The target is pilin from Acinetobacter johnsonii.

Target sequence: MNYVARSQVASVLVELDGARAPYELVVSGNLANNTFTIENMGLPSVGSQHCTYIVYEPVAGASLPALECQLRNVVAILADESIFLDRQENGVWKCRTSLGISKQLKPKDCI

Starting nanobody (VHH), numbered sequentially along the chain: QVQLQESGGGLVQAGGSLRLSCAASGNTFSLYTQGWYRQAPGKEREFVAAIKSSGVTLYADSVKGRFTISRDNAKNTVYLQMNSLKPEDTAVYYCASSYTPYWGQGTQVTVSS

Predicted starting complex, target first:
Amino acid sequence: MNYVARSQVASVLVELDGARAPYELVVSGNLANNTFTIENMGLPSVGSQHCTYIVYEPVAGASLPALECQLRNVVAILADESIFLDRQENGVWKCRTSLGISKQLKPKDCI
Amino acid sequence: QVQLQESGGGLVQAGGSLRLSCAASGNTFSLYTQGWYRQAPGKEREFVAAIKSSGVTLYADSVKGRFTISRDNAKNTVYLQMNSLKPEDTAVYYCASSYTPYWGQGTQVTVSS
């Protein structure tokens, strides 16, 4: 049964969604050092229970991805996988998972 | 750091077979999930198949029973054996890895009726 796996993925997505607003602030130049860092996203630099975070800066106006959680301390079916948030050049955010997260475990509208 | 190189695409008649290969550079291949997406003209990219480091395989319902994914960790290569090909399998096939958010360049598969 995959209840724990789905719960872990959902929890991680909530963590990443919390960083969208600070990401937008860096994009707009409204933070003091104006850099794309874990700290500027308001995330713990040492990670969380289930995440090692990576922050990506835009390339040609798009961030594909913008934010990544490399999953850790998760059930085996999720081991060595990641959850991403992409930010398109028009400012639209989309979630995406790595290859090894099956369709049943994906959040709604994640690709 | 990781580069993905697809090969093995081509034109094939319906009912035929092709074998796609994807070579990865770097020393982390054996630790991560490897696999394939495809994208047909005018359609969104879709998942095709993946093989986890444990050996567990995942397949899209549309290819299950016809496609087989495998890996050779000594050669840092993932393979997709595609049998009983149908015109609807026509697409660009992209190699992917859970280690990197980026794809390969893709290889064209065209299945004629």

All structures and binding outcomes described here come from computation, and none has been measured.

## Design 1

What does Q34M+S53R do to the starting nanobody?

Prediction: The pair is predicted to be helpful, and it becomes the parent sequence. In CDR2, Ser53 only grazes the target's Asp80, whereas the long, positive Arg53 lies against it and forms a salt bridge. In CDR1, Met34 brushes the target's Leu99 just as Gln34 does. The binder also shifts: its Tyr32 leaves Asp80 to hydrogen-bond with the target's Glu68 and rest on Phe84, while its Thr33 and Phe47 lose contact with the target's Gly100 and Leu99, respectively. The salt bridge is a plausible cause, but neither mutation is isolated here.

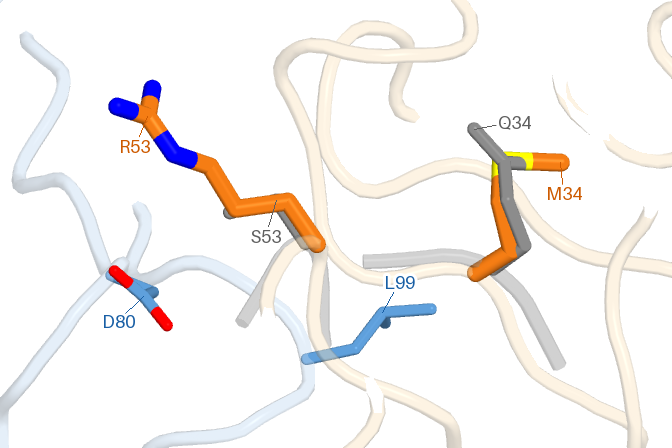
Q34M+S53R near the target's Asp80 and Leu99, with the old binder overlaid on the new pose, old side chains gray, new ones orange and target residues blue. Here and below, any dashes link polar atoms that lie close in one sampled model; the description keeps to bonds found in a majority of the models.

## Design 2

How does T57A, in CDR2, compare with the parent sequence?

Prediction: This mutation is predicted to be helpful and is carried forward. Neither Thr57 nor Ala57 keeps a steady contact with the target, so the contacts do not explain the gain. The smaller side chain may act indirectly, through the shape of the loop.

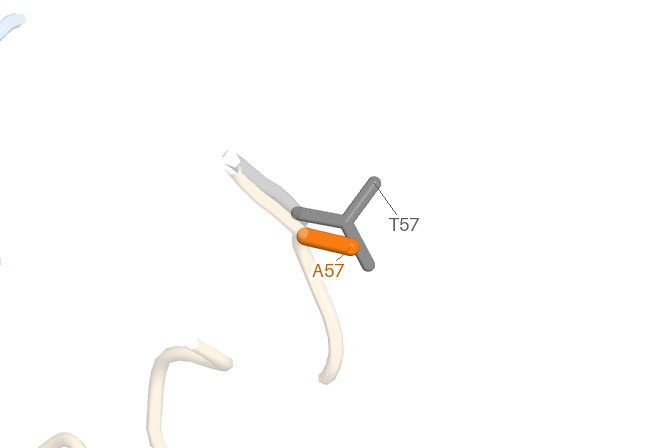
T57A, with no target residue close enough to be drawn.

## Design 3

What happens with M34R in CDR1?

Prediction: Arginine here is predicted to be harmful, so Met34 stays. Both side chains make only glancing contact with the target's Leu99, which leaves the loss unexplained at the interface. This position usually points into a nanobody's core, where a charge would probably be less welcome than a hydrophobic methionine.

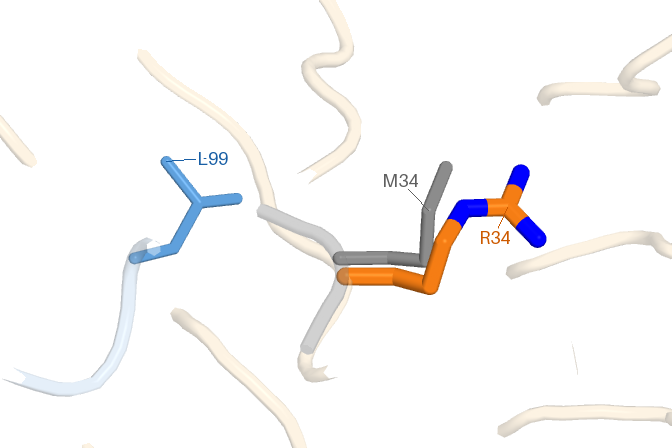
M34R beside the target's Leu99.

## Design 4

What is the effect of Y102V, at the end of CDR3?

Prediction: The swap is predicted to be harmless, but it brings no gain and is not kept. The binder's Tyr102 rests against the target's Leu64, while the shorter valine has no lasting contact. That hydrophobic contact therefore seems to contribute little.

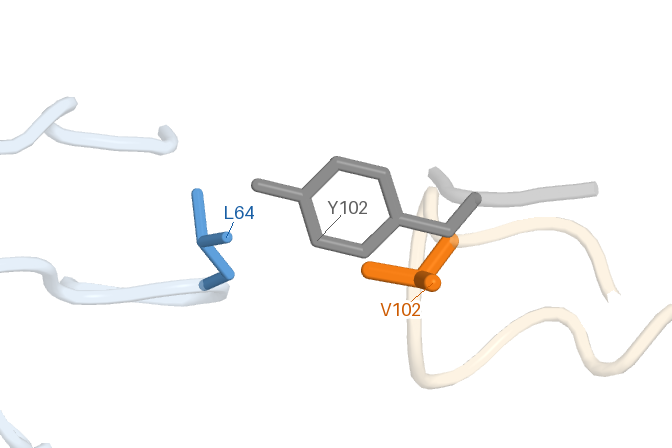
Y102V near the target's Leu64.

## Design 5

How does the binder fare with L58T in CDR2?

Prediction: L58T is predicted to be harmful, and the parent sequence keeps its leucine. Leu58 lies against Gly100 in a target loop, and Thr58 loses that contact. Glycine leaves its backbone exposed for a neighbor to cover, and threonine is probably too short and polar to do this well.

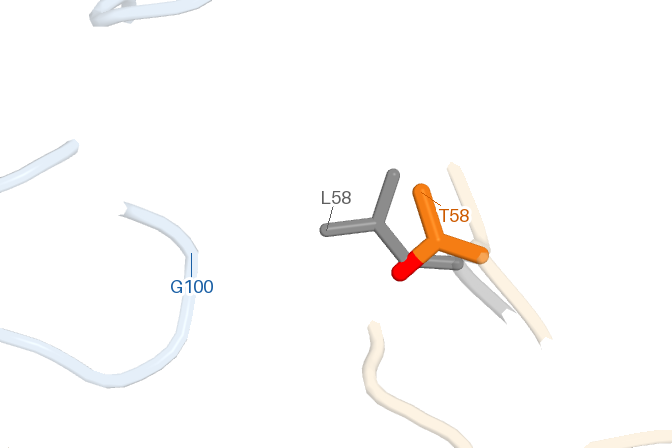
L58T near the target's Gly100.

## Design 6

What follows from M34Q+R53S, which restores the starting residues at these positions?

Prediction: The reversal is predicted to be very harmful and is discarded. Ser53 has no steady hold on the target, so the salt bridge to Asp80 disappears, while Gln34 still just brushes the target's Leu99. The pose moves, and the binder's Tyr32 loses the target's Glu68 and Phe84. The binder's Thr33 regains the target's Gly100, and its Phe47 and Ala50 settle on Leu99, evidently without making up the loss. This supports the pair from Design 1, again without separating its members.

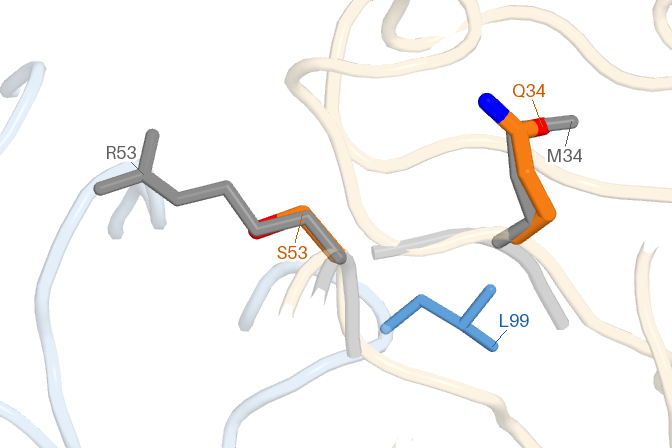
M34Q+R53S near the target's Leu99, with the old binder overlaid on the new pose.

## Design 7

What does Y32L+T100Q do, with one mutation in CDR1 and one in CDR3?

Prediction: Together they are predicted to be very harmful, and neither is kept. In the parent sequence, Tyr32 hydrogen-bonds to the target's Tyr56 and Glu68 and lies against Glu68 and Phe84, all on strands. Leucine, with no ring or hydroxyl, keeps none of this. The binder's Thr100 grazes the target's Arg96, and Gln100 grazes both Arg96 and Leu64. Nearby, the binder's Tyr99 trades the target's Tyr56 and Pro65 for Phe84, and its Tyr102 leaves Leu64. Losing Tyr32 is the likelier cause, though Gln100 may share the blame.

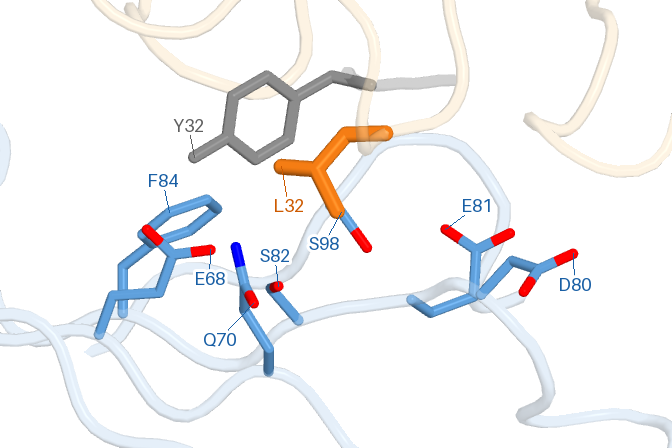
Y32L among target residues including Glu68, Gln70, Ser82 and Phe84.

## Design 8

How does S98F+P101D, within CDR3, turn out?

Prediction: This combination is predicted to be very harmful and is dropped. In the parent sequence, the binder's Ser98 sits against the target's Ser98, hydrogen-bonds to the backbone of the target's Leu99, and uses its own backbone to bond with Arg96. The binder's Pro101 rests on the target's Leu64 and Arg96. The mutant cannot be placed reliably, so its contacts are unknown. Phenylalanine may crowd a site suited to a small hydroxyl group, or aspartate may remove the stiffness and nonpolar surface that proline supplies.

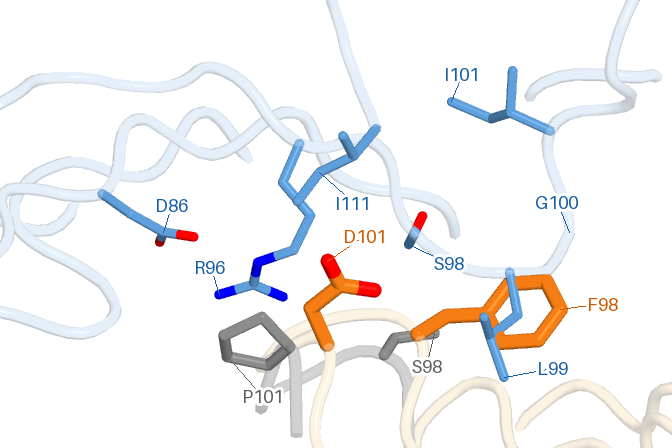
S98F+P101D overlaid on the earlier pose, near target residues including Asp86, Arg96, Ser98 and Leu99.

## Design 9

What comes of K52L+S97G, in CDR2 and CDR3?

Prediction: The parent sequence stands, as the pair is predicted to be very harmful. The binder's Lys52 forms a salt bridge with the target's Glu81 and a hydrogen bond to the backbone of Ala79, and a leucine side chain can make neither. The binder's Ser97 has only a faint contact with the target's Leu99, but glycine could loosen CDR3. No dependable pose emerges. The lost charge is a reasonable suspect, although it is not tested alone.

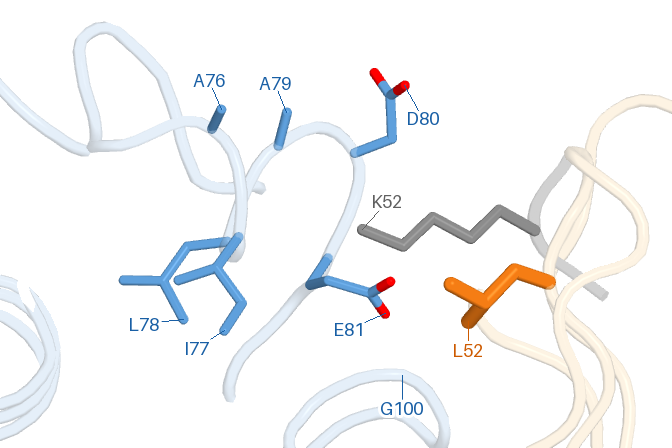
K52L beside the target's stretch from Ala76 to Glu81, and Gly100.

## Design 10

What does R53Y change in CDR2?

Prediction: Tyrosine is predicted to be very harmful here and is not adopted. Arg53 both lies against the target's Asp80 and pairs with its negative charge. Tyrosine is also large but is neutral, and the model no longer settles on a pose. Bulk alone apparently cannot stand in for the salt bridge.

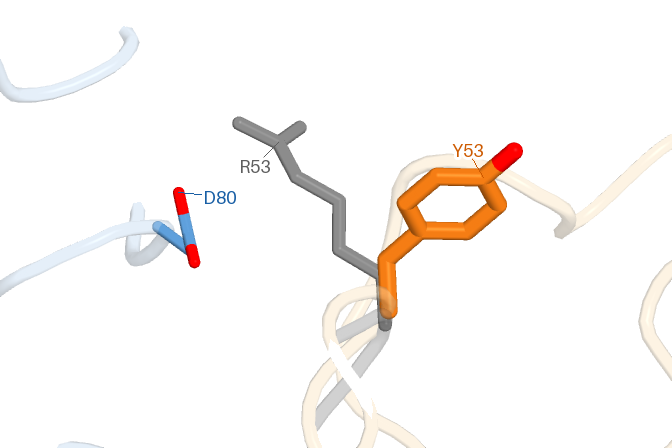
R53Y near the target's Asp80.

## Design 11

How does M34F+A96T, in CDR1 and CDR3, compare with the parent sequence?

Prediction: These mutations are jointly predicted to be very harmful, and both are left behind. The binder's Ala96 sits against the target's Leu99, which Met34 touches only lightly. Both replacements are bulkier, and the resulting pose is too uncertain to read. Threonine might crowd Leu99, or the rigid phenylalanine might strain the nanobody's core, but their effects cannot be told apart.

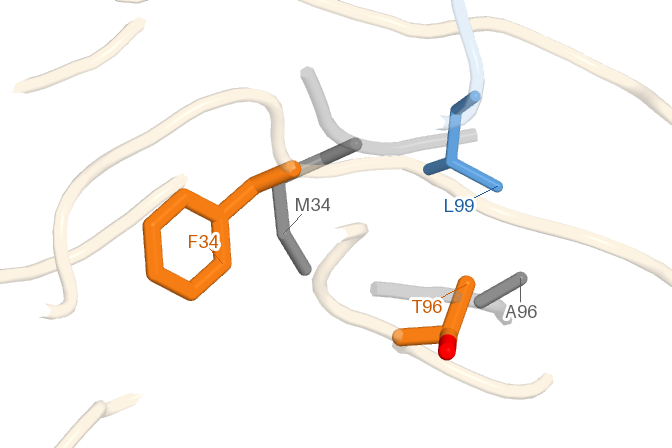
M34F+A96T around the target's Leu99.

## Design 12

What happens when R53G removes this CDR2 side chain entirely?

Prediction: The removal is predicted to be very harmful, so Arg53 remains. Glycine can neither cover the target's Asp80 nor form a salt bridge with it, and no reliable pose is found. Added flexibility may contribute, but serine, tyrosine and glycine all lack arginine's positive charge, which makes charge the simplest shared explanation.

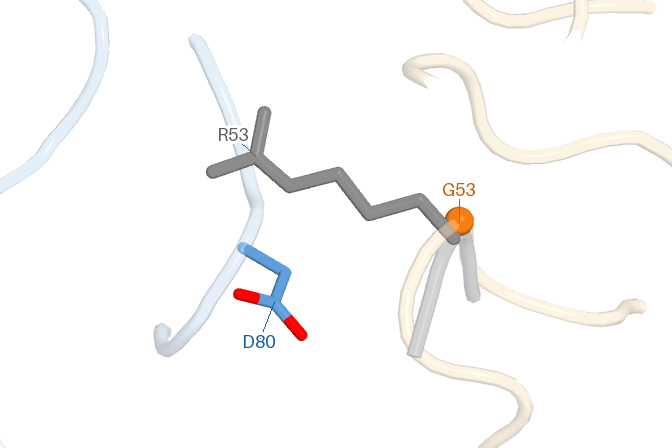
R53G overlaid on the earlier pose, near the target's Asp80.

## Design 13

What is the result of T33V in CDR1?

Prediction: T33V is predicted to be very harmful and is set aside. The binder's Thr33 hydrogen-bonds to the target's Glu81 while resting on Leu99. Valine has nearly the same shape, with a methyl in place of the hydroxyl, yet the mutant has no well-defined pose. This suggests that Glu81 needs a polar partner at this spot.

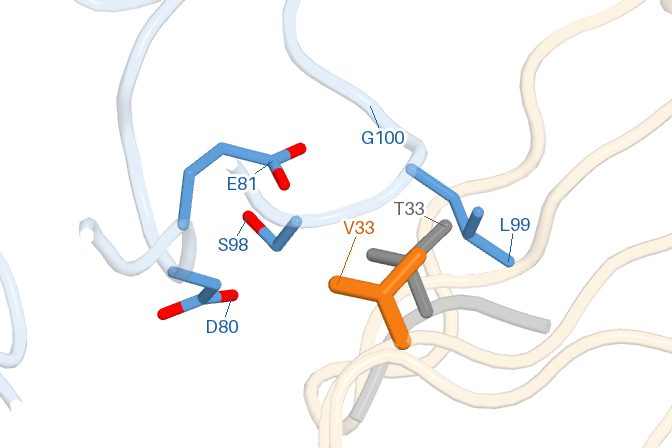
T33V among target residues including Asp80, Glu81, Leu99 and Gly100.

## Design 14

How does S54I, in CDR2, affect the design?

Prediction: Isoleucine is predicted to be very harmful, and the serine is retained. The binder's Ser54 hydrogen-bonds to the target's Asp80, alongside Arg53. With Ile54, the binder's placement becomes uncertain. A branched hydrophobic side chain cannot supply that bond, and it probably sits poorly beside a charged carboxylate.

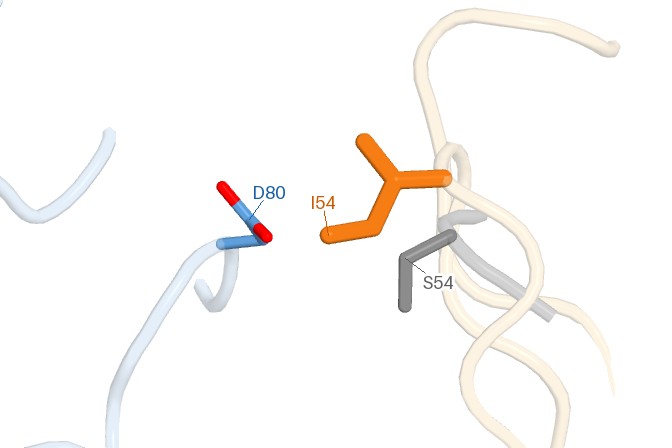
S54I near the target's Asp80.

## Design 15

What does Y99F do in CDR3?

Prediction: The mutation is predicted to be helpful and joins the parent sequence. Like Tyr99, the binder's Phe99 lies against the target's Tyr56 and Pro65 and hydrogen-bonds to Arg96 through its backbone. These unchanged contacts do not account for the gain. The tyrosine hydroxyl has no evident partner on the target, so a plain ring may better suit this largely nonpolar patch.

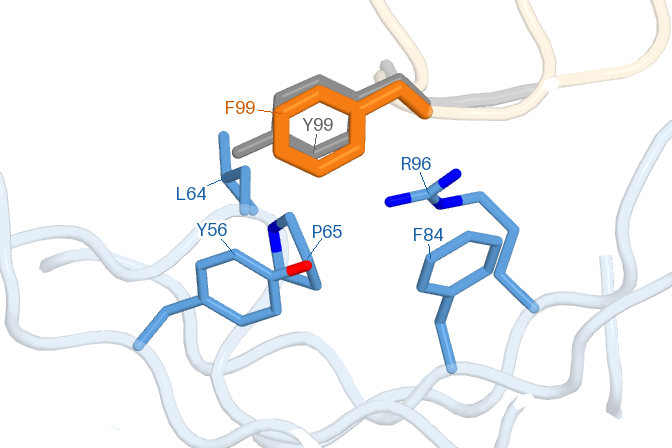
Y99F among the target's Tyr56, Leu64, Pro65, Phe84 and Arg96.

## Design 16

How does G35E+R53G, in CDR1 and CDR2, fare?

Prediction: This design is predicted to be very harmful relative to the parent sequence and is not kept. The binder's Gly35 grazes the target's Leu99, so glutamate would bring bulk and charge near a hydrophobic residue, while Gly53 gives up the salt bridge to the target's Asp80. No trustworthy pose results. R53G alone has the same effect in Design 12, so all that can be said of G35E is that it offers no rescue.

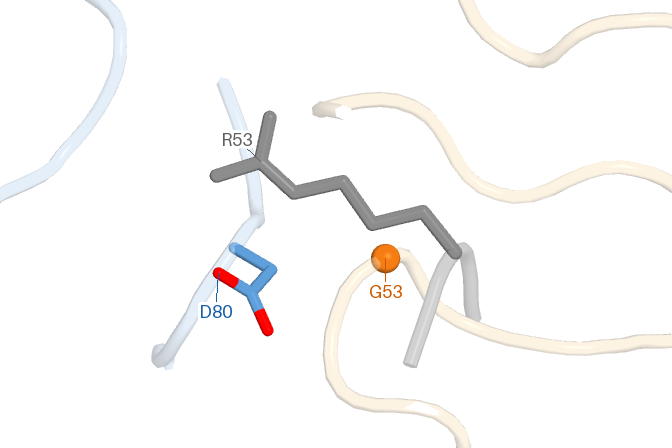
R53G near the target's Asp80.

## What this pilin wants from a binder

The best design overall is Design 15, which carries Q34M+S53R+T57A+Y99F. It is predicted to be far better than the starting nanobody, and its interface is modelled with confidence.

Final sequence: QVQLQESGGGLVQAGGSLRLSCAASGNTFSLYTMGWYRQAPGKEREFVAAIKRSGVALYADSVKGRFTISRDNAKNTVYLQMNSLKPEDTAVYYCASSFTPYWGQGTQVTVSS

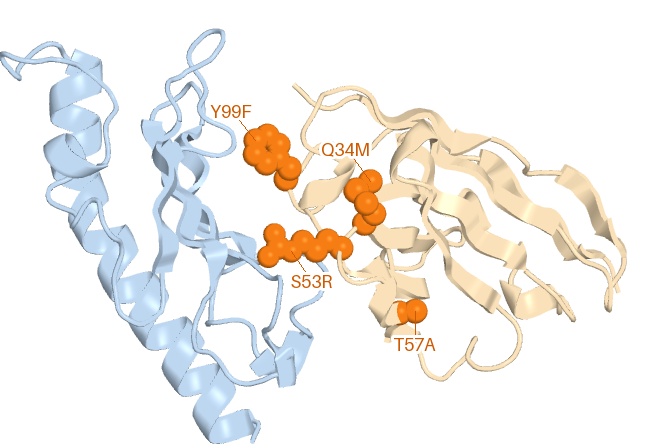
The whole final complex, with the target pale blue, the binder pale orange and the side chains that differ from the start as orange spheres.

The predictions favor positive and hydrogen-bonding side chains facing the target's acidic loop. The binder's Arg53 and Ser54 engage Asp80, while its Lys52 and Thr33 engage Glu81. Single mutations support Arg53, Ser54 and Thr33, whereas the evidence for Lys52 comes from a double mutant.

On the target's strands, the predictions favor aromatic rings. The binder's Tyr32 lies on Phe84 and bonds to Glu68, and its Phe99 needs no hydroxyl against Tyr56 and Pro65. Around the target's Arg96 to Gly100, the favored design has leucine at binder position 58, framework Tyr37 against Leu99, and the compact Ser98 and Pro101 in CDR3. Of these four, only Leu58 is tested alone. Met34 and Ala57 appear to act indirectly, and position 102 tolerates valine.

The predictions argue against removing the charge at binder position 53, putting hydrophobic side chains at 33 or 54, shortening Leu58 or placing arginine at 34. Less certainly, they also discourage added bulk near the target's Leu99.